Student: Which surface of the target does this nanobody cover?

Tutor: The target is a DinB-like domain-containing protein from an unclassified Acidobacteriota bacterium. The modelled site spans helices and neighbouring loops, mixing aromatic rings, histidines and acidic side chains. All structures and binding effects here are computed, and none is experimentally tested.

Student: Here is the target: MKRKPTTRRKAVPKKDPHRALRQQLAKLLDWQDAHLDFDAVVRDWPAALRGAQSPGAPHTPWQLLEHMRICQWDILDFSRNSAYRELEFSAYWPPTEAPPSEKAWEESLRAFRRDLEAMKKLVANPKTDVFARIPWGSGQTVLREALLAADHNAYHLGQVLLVRRLQGAWPRA

And the starting nanobody: QVQLQESGGGLVQAGGSLRLSCAASGSISHFLFMGWYRQAPGKQREFVAISGMRHTKYAGSVKGRFTISRDNAKNTVYLQMNSLEPEDTAVYYCNVFLDDDEYWGQGTQVTVSA

A model of the two together, with the target as the first chain:
Amino acid sequence: MKRKPTTRRKAVPKKDPHRALRQQLAKLLDWQDAHLDFDAVVRDWPAALRGAQSPGAPHTPWQLLEHMRICQWDILDFSRNSAYRELEFSAYWPPTEAPPSEKAWEESLRAFRRDLEAMKKLVANPKTDVFARIPWGSGQTVLREALLAADHNAYHLGQVLLVRRLQGAWPRA
Amino acid sequence: QVQLQESGGGLVQAGGSLRLSCAASGSISHFLFMGWYRQAPGKQREFVAISGMRHTKYAGSVKGRFTISRDNAKNTVYLQMNSLEPEDTAVYYCNVFLDDDEYWGQGTQVTVSA
């Protein structure tokens, strides 16, 4: 008598019960379904306007974008670096209204993108316990930090887009 | 313009407790750092406690006795002061860093009698 072929399924490995949550956190950090993403807002910004003051806005495009980079980097560093040290308040903002050079502008954008990808990878990794308290914090979880990064980025990206439109610097079709 | 209003000071016996409050009003987009300083007669203003984005810090002389906390929905920071000593007698000032600016309250007197 021929035994059934060896198509019988092996014991199912333990599932990641938070897979959907991890996927949605990574999506939220880089959301494209409901508004423009970072790259769409910042692409081809005229150099002369990157440090221009806008009436009623307390910050220039450079100040907002570099603030976004610094804060995202700080959130990522806090989430994964046991030697994390909180910056002084003034260090969360750049010292000048305009980028000091074209290189500084490009480096800021590149660093923001790099750290965004690192944050997405951190939350998507099934070994990351997003609900655990970060040991060197005061009660914060990786989940809390991911939500903060997404919220803070979206908040300031809206300001950046509005300022760009008010400058007349929005690309034409 | 941010305006800060401290309350909760007063006279208390050594070993007693007080809770200070500082409510912020005006145009406020977010608070990153809120804290407390104090100034005793004839002395310089000194750091007491600060609530940063993720960490609190305390002056060594108050650690274990004072607790800073905040209610972001009410834009209010608190200082719970336990086991008060006569050396804690001072005017206590609220301090807030918001957007590139630093703000100070007008102060509330705390007096600890022996």

Tutor: Numbering runs sequentially along each chain, without an antibody scheme. Replaced residues are always the binder's, and the partners they touch are the target's. The starting design, our first running best, has no reliable pose, so its contacts are unknown.

Student: The first trial changes Gly52 to Tyr and Arg54 to Met, in the CDR2 loop. What happens to affinity?

Tutor: Predicted affinity falls. The pose stays uncertain, so contacts offer no explanation.

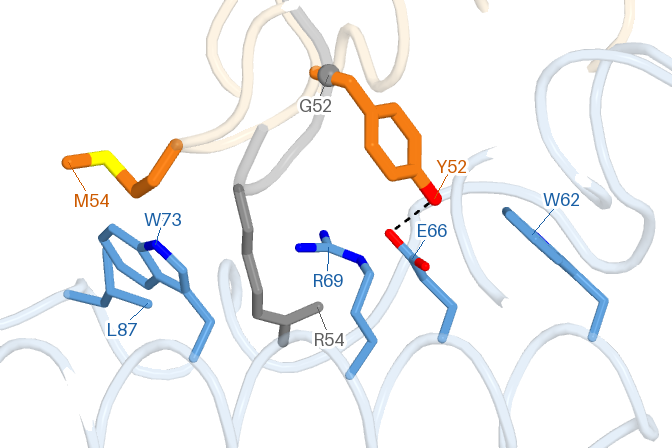
Gly52 to Tyr and Arg54 to Met near target Trp62, Glu66 and Arg69, with old side chains gray, new ones orange and target residues blue. In every panel, a dashed line is a polar contact in that particular model; the discussion ignores those that don't recur across predictions.

Student: Should I worry about Arg54 to Gln alone?

Tutor: Yes, binding is predicted to worsen. There is still no dependable pose, though losing the positive charge may matter.

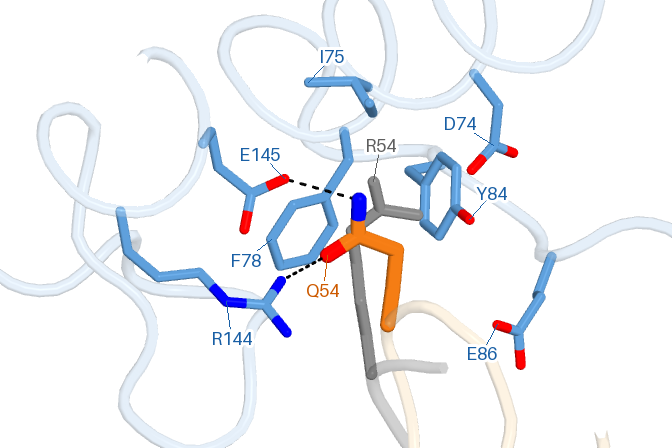
Arg54 to Gln, with target Asp74, Phe78 and Glu145.

Student: Does Arg54 to His, with Asp100 to Met in CDR3, improve affinity?

Tutor: No, computed affinity drops. The binder remains unplaced, and neither replacement can be singled out.

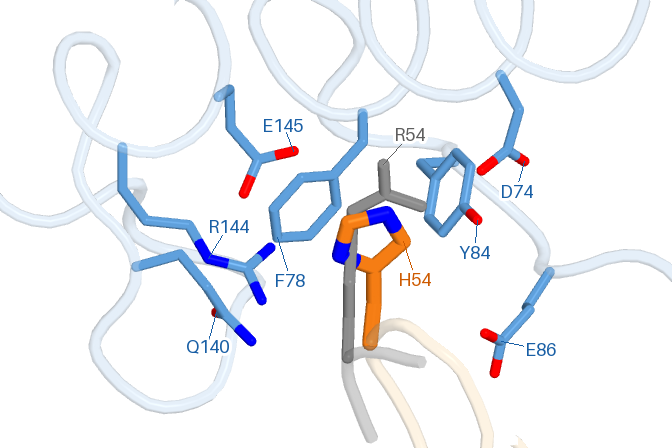
Arg54 to His, with target Asp74, Tyr84 and Glu145.

Student: Is Arg54 to Ile, with Leu98 to Phe in CDR3, beneficial?

Tutor: No, it is predicted to be detrimental. The added hydrophobic character yields no settled pose.

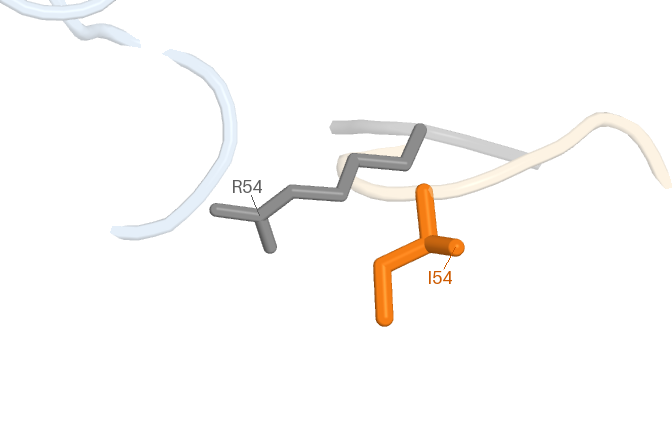
Arg54 to Ile, with no target residue close enough to draw.

Student: Does Phe33 to Leu, in CDR1, loosen the hold?

Tutor: Yes, the modelled hold is reduced. Without a trustworthy pose, the reason is unclear.

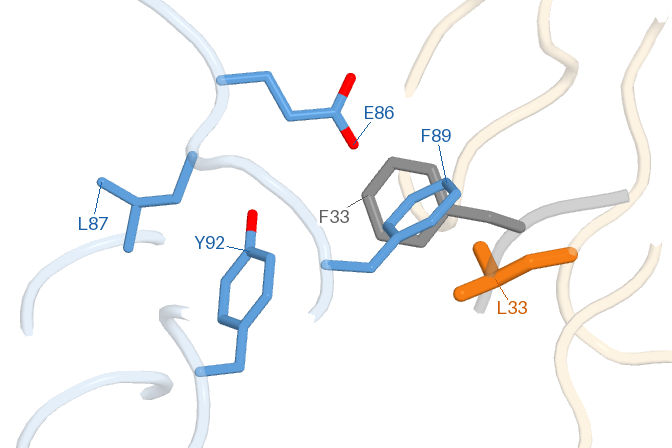
Phe33 to Leu, with target Glu86, Phe89 and Tyr92.

Student: How does His30 to Trp, also in CDR1, change affinity?

Tutor: Predicted affinity rises, making this the running best. A credible pose emerges, with Trp30 against the target's helical Leu148. The larger, more hydrophobic ring probably gives the loop an anchor.

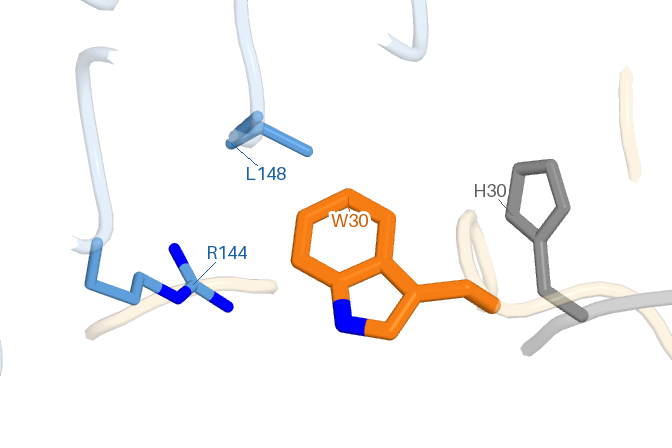
His30 to Trp, with target Arg144 and Leu148.

Student: Next come Trp30 to Phe, Phe97 to Lys and Asp100 to Gly. Trp30 rests on Leu148, Phe97 on Phe89, and Asp100 on His59 and Trp93, hydrogen-bonding to His59. Might this wreck binding?

Tutor: No, predicted binding is about the same, so the running best stays. Phe30 finds no steady partner, Lys97 still meets Phe89, and Gly100 only grazes Phe89 and Trp93. The binder's Phe31 leaves His67 and Tyr92, while its Asp99 backbone gains a hydrogen bond to His59. Gains and losses may cancel.

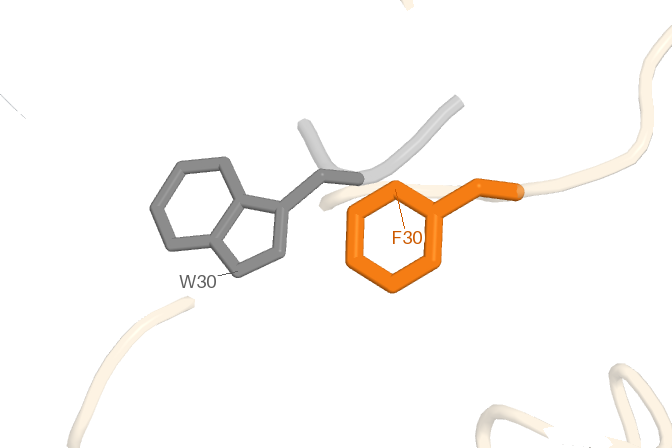
Trp30 to Phe, with no target residue near enough to show.

Student: Do His55 to Ser, Phe97 to Lys and Asp101 to Ser improve affinity? His55 lies against Tyr84 and hydrogen-bonds to the Trp136 backbone, Phe97 touches Phe89, and Asp101 has no steady partner.

Tutor: Yes, computed affinity improves, and all three are carried forward. Ser55 hydrogen-bonds to Glu86, Lys97 keeps Phe89, and Ser101 brushes it, although the binder's Phe31 and Asp100 lose packing on His67 and Trp93 respectively. The new hydroxyl and a more positive net charge may suit this acidic surface, but the credit cannot be divided.

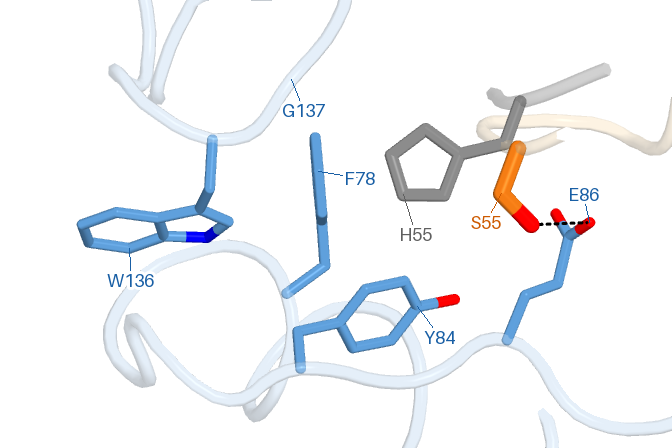
His55 to Ser, with target Tyr84, Glu86 and Trp136.

Student: Phe33 sits against Glu86, Phe89 and Tyr92, while Ser101 brushes Phe89. Are Phe33 to Leu and Ser101 to Gln beneficial together?

Tutor: No, the pair is predicted to be detrimental. Leu33 keeps only Phe89, and Gln101 has no steady contact. The binder's Asp100 gains Pro58, but its Asp99 loses a backbone hydrogen bond to Trp93. Since Leu33 also fares worse alone, this aromatic patch probably prefers a broad ring.

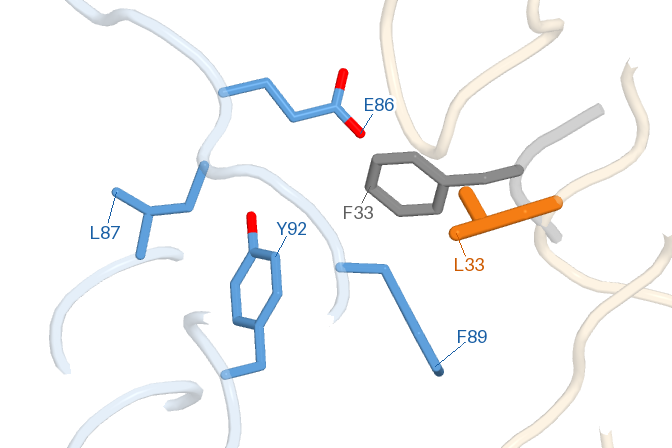
Phe33 to Leu, with target Glu86, Leu87, Phe89 and Tyr92.

Student: Do Phe31 to Pro, Met53 to Pro and Ser55 to Gly reduce the hold? Phe31 skims Phe89 and Tyr92, while Ser55 and the Met53 backbone hydrogen-bond to Glu86.

Tutor: Yes, the modelled hold weakens. Pro31 has no steady partner, the Pro53 backbone bonds to Gln140, and Gly55 grazes Ser138. The binder's Phe33 and Arg54 also lose Glu86. Its Asp99 gains hydrogen bonds to His67, His152 and His156, which apparently cannot make up for releasing that glutamate.

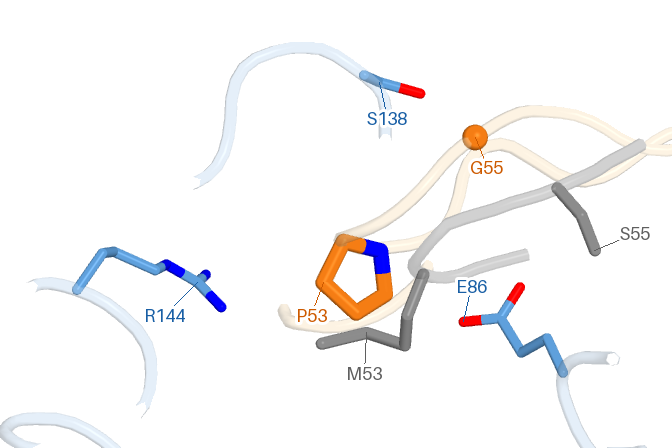
Met53 to Pro and Ser55 to Gly, with target Glu86, Ser138 and Arg144.

Student: What about Phe33 to Thr, Gly52 to Asn and Arg54 to Tyr? Phe33 covers its aromatic patch, and Gly52 just reaches Glu86. Arg54 forms salt bridges with Asp74 and Glu145, lies against Phe78 and Tyr84, and hydrogen-bonds to Tyr84 and, through its backbone, Glu86.

Tutor: Predicted affinity falls sharply, and no reliable pose remains. Losing a ring and salt bridges together is a plausible cause, though Asn52 could contribute.

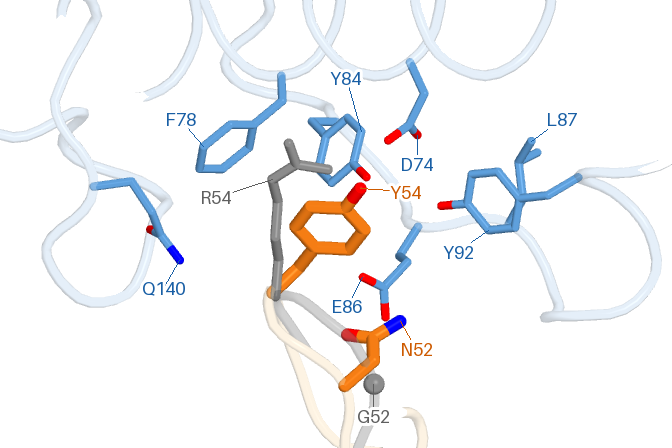
Arg54 to Tyr and Gly52 to Asn, with target Asp74, Phe78, Tyr84 and Glu86.

Student: Lys97 leans on Phe89. Is Lys97 to Thr cause for worry?

Tutor: Yes, binding is expected to worsen. Thr97 still touches Phe89, so the contacts don't explain it. Lysine's length or charge may help.

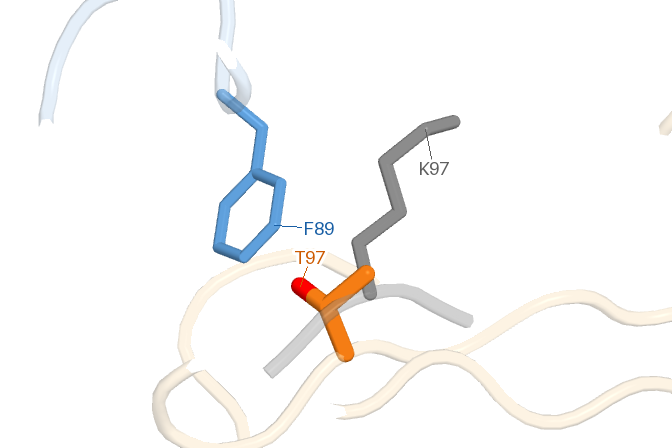
Lys97 to Thr, with target Phe89.

Student: Asp100 hydrogen-bonds to His59. Does Asp100 to Asn improve affinity?

Tutor: No, computed affinity drops. Asn100 only brushes His59 and Trp93, and the binder's Asp99 loses its backbone bond to Trp93. In this setting, the neutral amide seems to secure CDR3 less well.

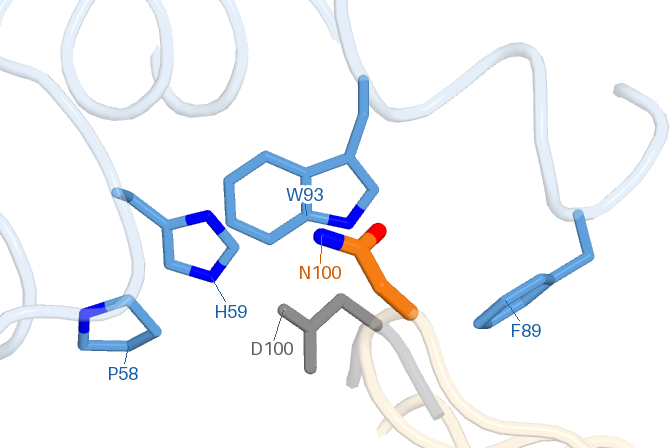
Asp100 to Asn, with target Pro58, His59 and Trp93.

Student: Ser55 bonds to Glu86, and Ser101 lightly touches Phe89. Are Ser55 to Ile and Ser101 to Ala beneficial?

Tutor: No, they are predicted to be detrimental. Ile55 rests against Tyr84 and Glu86, Ala101 still skims Phe89, and the binder's Asp99 again loses its Trp93 bond. A hydrocarbon is probably a poor substitute for a hydroxyl beside a carboxylate.

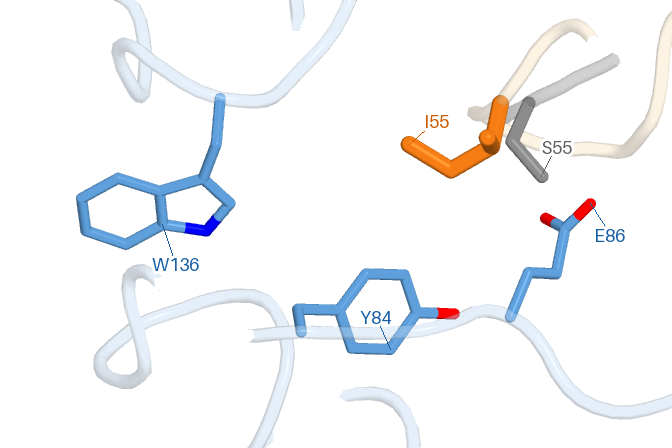
Ser55 to Ile, with target Tyr84, Glu86 and Trp136.

Student: Arg54 bridges Asp74 and Glu145, but sits near the target's similarly charged Arg144. Does Arg54 to Gly loosen the hold?

Tutor: Yes, the modelled hold is greatly reduced, and the pose becomes uncertain. This replacement comes alone, so arginine's salt bridges and aromatic packing likely far outweigh any repulsion.

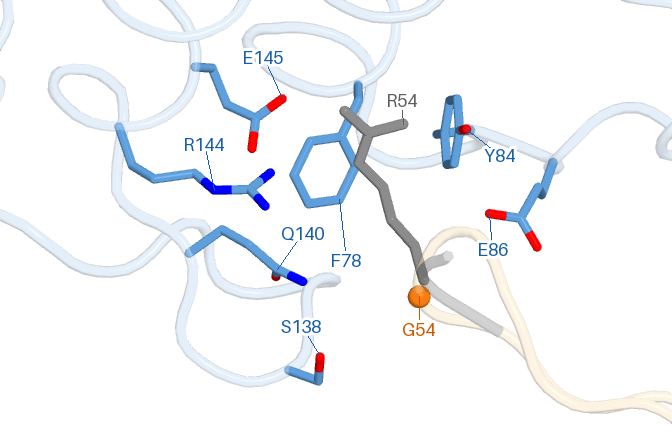
Arg54 to Gly, with target Phe78, Tyr84, Arg144 and Glu145.

Student: Phe31 skims Phe89 and Tyr92, and Asp100 bonds to His59. How does affinity respond to Phe31 to Pro with Asp100 to Asn?

Tutor: Predicted affinity rises sharply, giving a new running best. Pro31 nestles against His67 and Tyr92, and Asn100 against Trp93, although the binder's Asp99 loses its Trp93 bond. Its Trp30 gains Cys71, Ile75 and a backbone hydrogen bond to His152. Proline may shape CDR1 to seat the tryptophan better. Yet Asn100 alone and Pro31 in other company both fare worse, so context seems to matter.

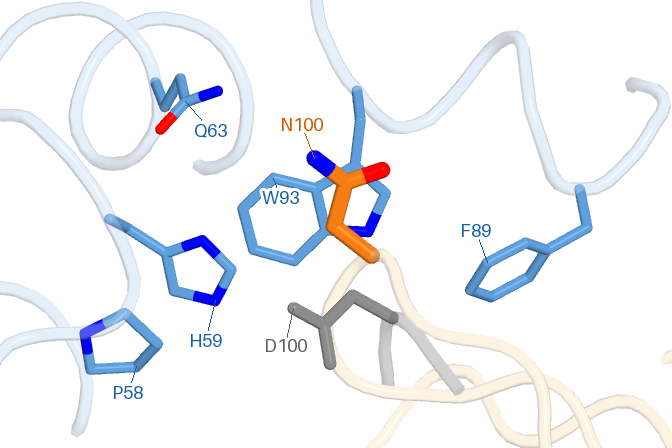
Asp100 to Asn, with target His59, Gln63 and Trp93.

Student: Could Met53 to Asn, Lys97 to Leu and Asn100 to Val damage binding? The Met53 backbone bonds to Glu86, Lys97 touches Phe89, and Asn100 touches Trp93.

Tutor: Yes, binding is predicted to worsen greatly. The new residues keep those contacts, but the binder's Trp30 loses its His152 bond. That hardly explains so large a fall.

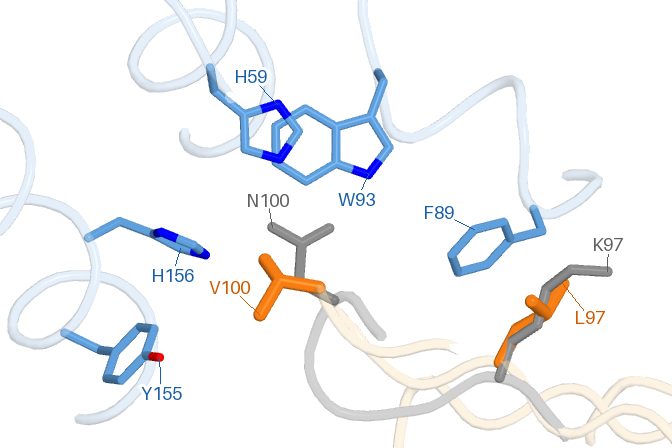
Asn100 to Val and Lys97 to Leu, with target His59, Phe89 and Trp93.

Student: Ser55 now holds Glu86 through both side chain and backbone, while Leu98 grazes Phe89. Do Ser55 to Gly and Leu98 to Phe improve affinity?

Tutor: No, computed affinity drops steeply, leaving no dependable pose. The missing hydroxyl or the bulkier ring could be responsible.

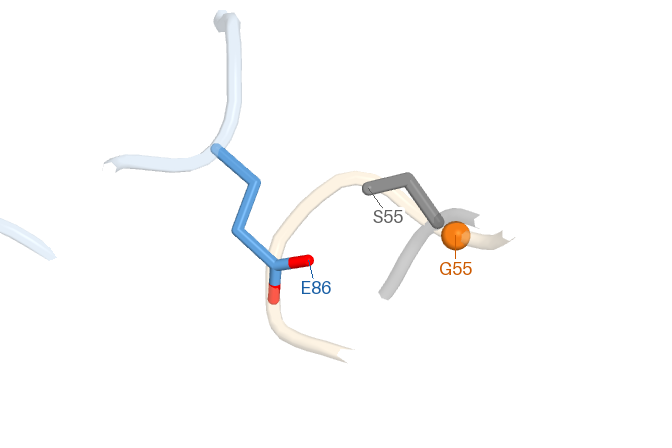
Ser55 to Gly, with target Glu86.

Student: Which design is best overall?

Tutor: The one carrying Trp30, Pro31, Ser55, Lys97, Asn100 and Ser101. It is predicted to bind far better than the start, with moderate confidence in its interface.

Its sequence is: QVQLQESGGGLVQAGGSLRLSCAASGSISWPLFMGWYRQAPGKQREFVAISGMRSTKYAGSVKGRFTISRDNAKNTVYLQMNSLEPEDTAVYYCNVKLDNSEYWGQGTQVTVSA

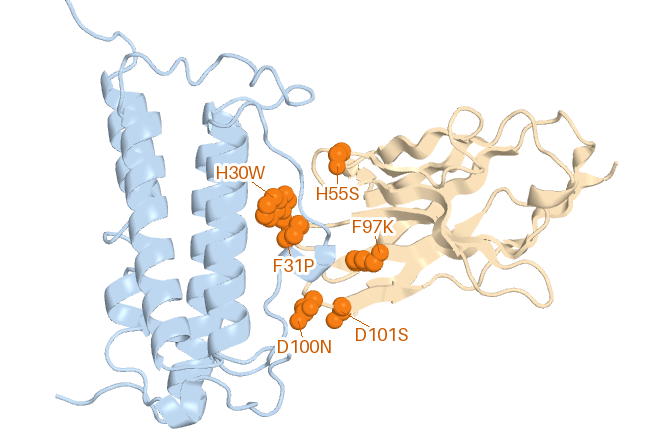
The final complex, with the target pale blue, the binder pale orange and side chains that differ from the start as orange spheres.

Student: So what does this target want from a binder?

Tutor: In CDR1, the predictions favor Trp30 against the target's Cys71, Ile75, Leu148 and His152, with compact Pro31 beside it and an aromatic ring at 33 over Phe89 and Tyr92. In CDR2, they favor long, positive Arg54 reaching Asp74 and Glu145, and small, polar Ser55 joining the backbone in holding Glu86. The binder's unchanged Lys57 pairs with Glu88. In CDR3, they favor Lys97 on Phe89 and Asp99 at His59, with Asn100 on Trp93 when Pro31 accompanies it.

They argue against replacing Arg54, shrinking Phe33, shortening Lys97 to threonine, or combinations that strip the hydroxyl from position 55.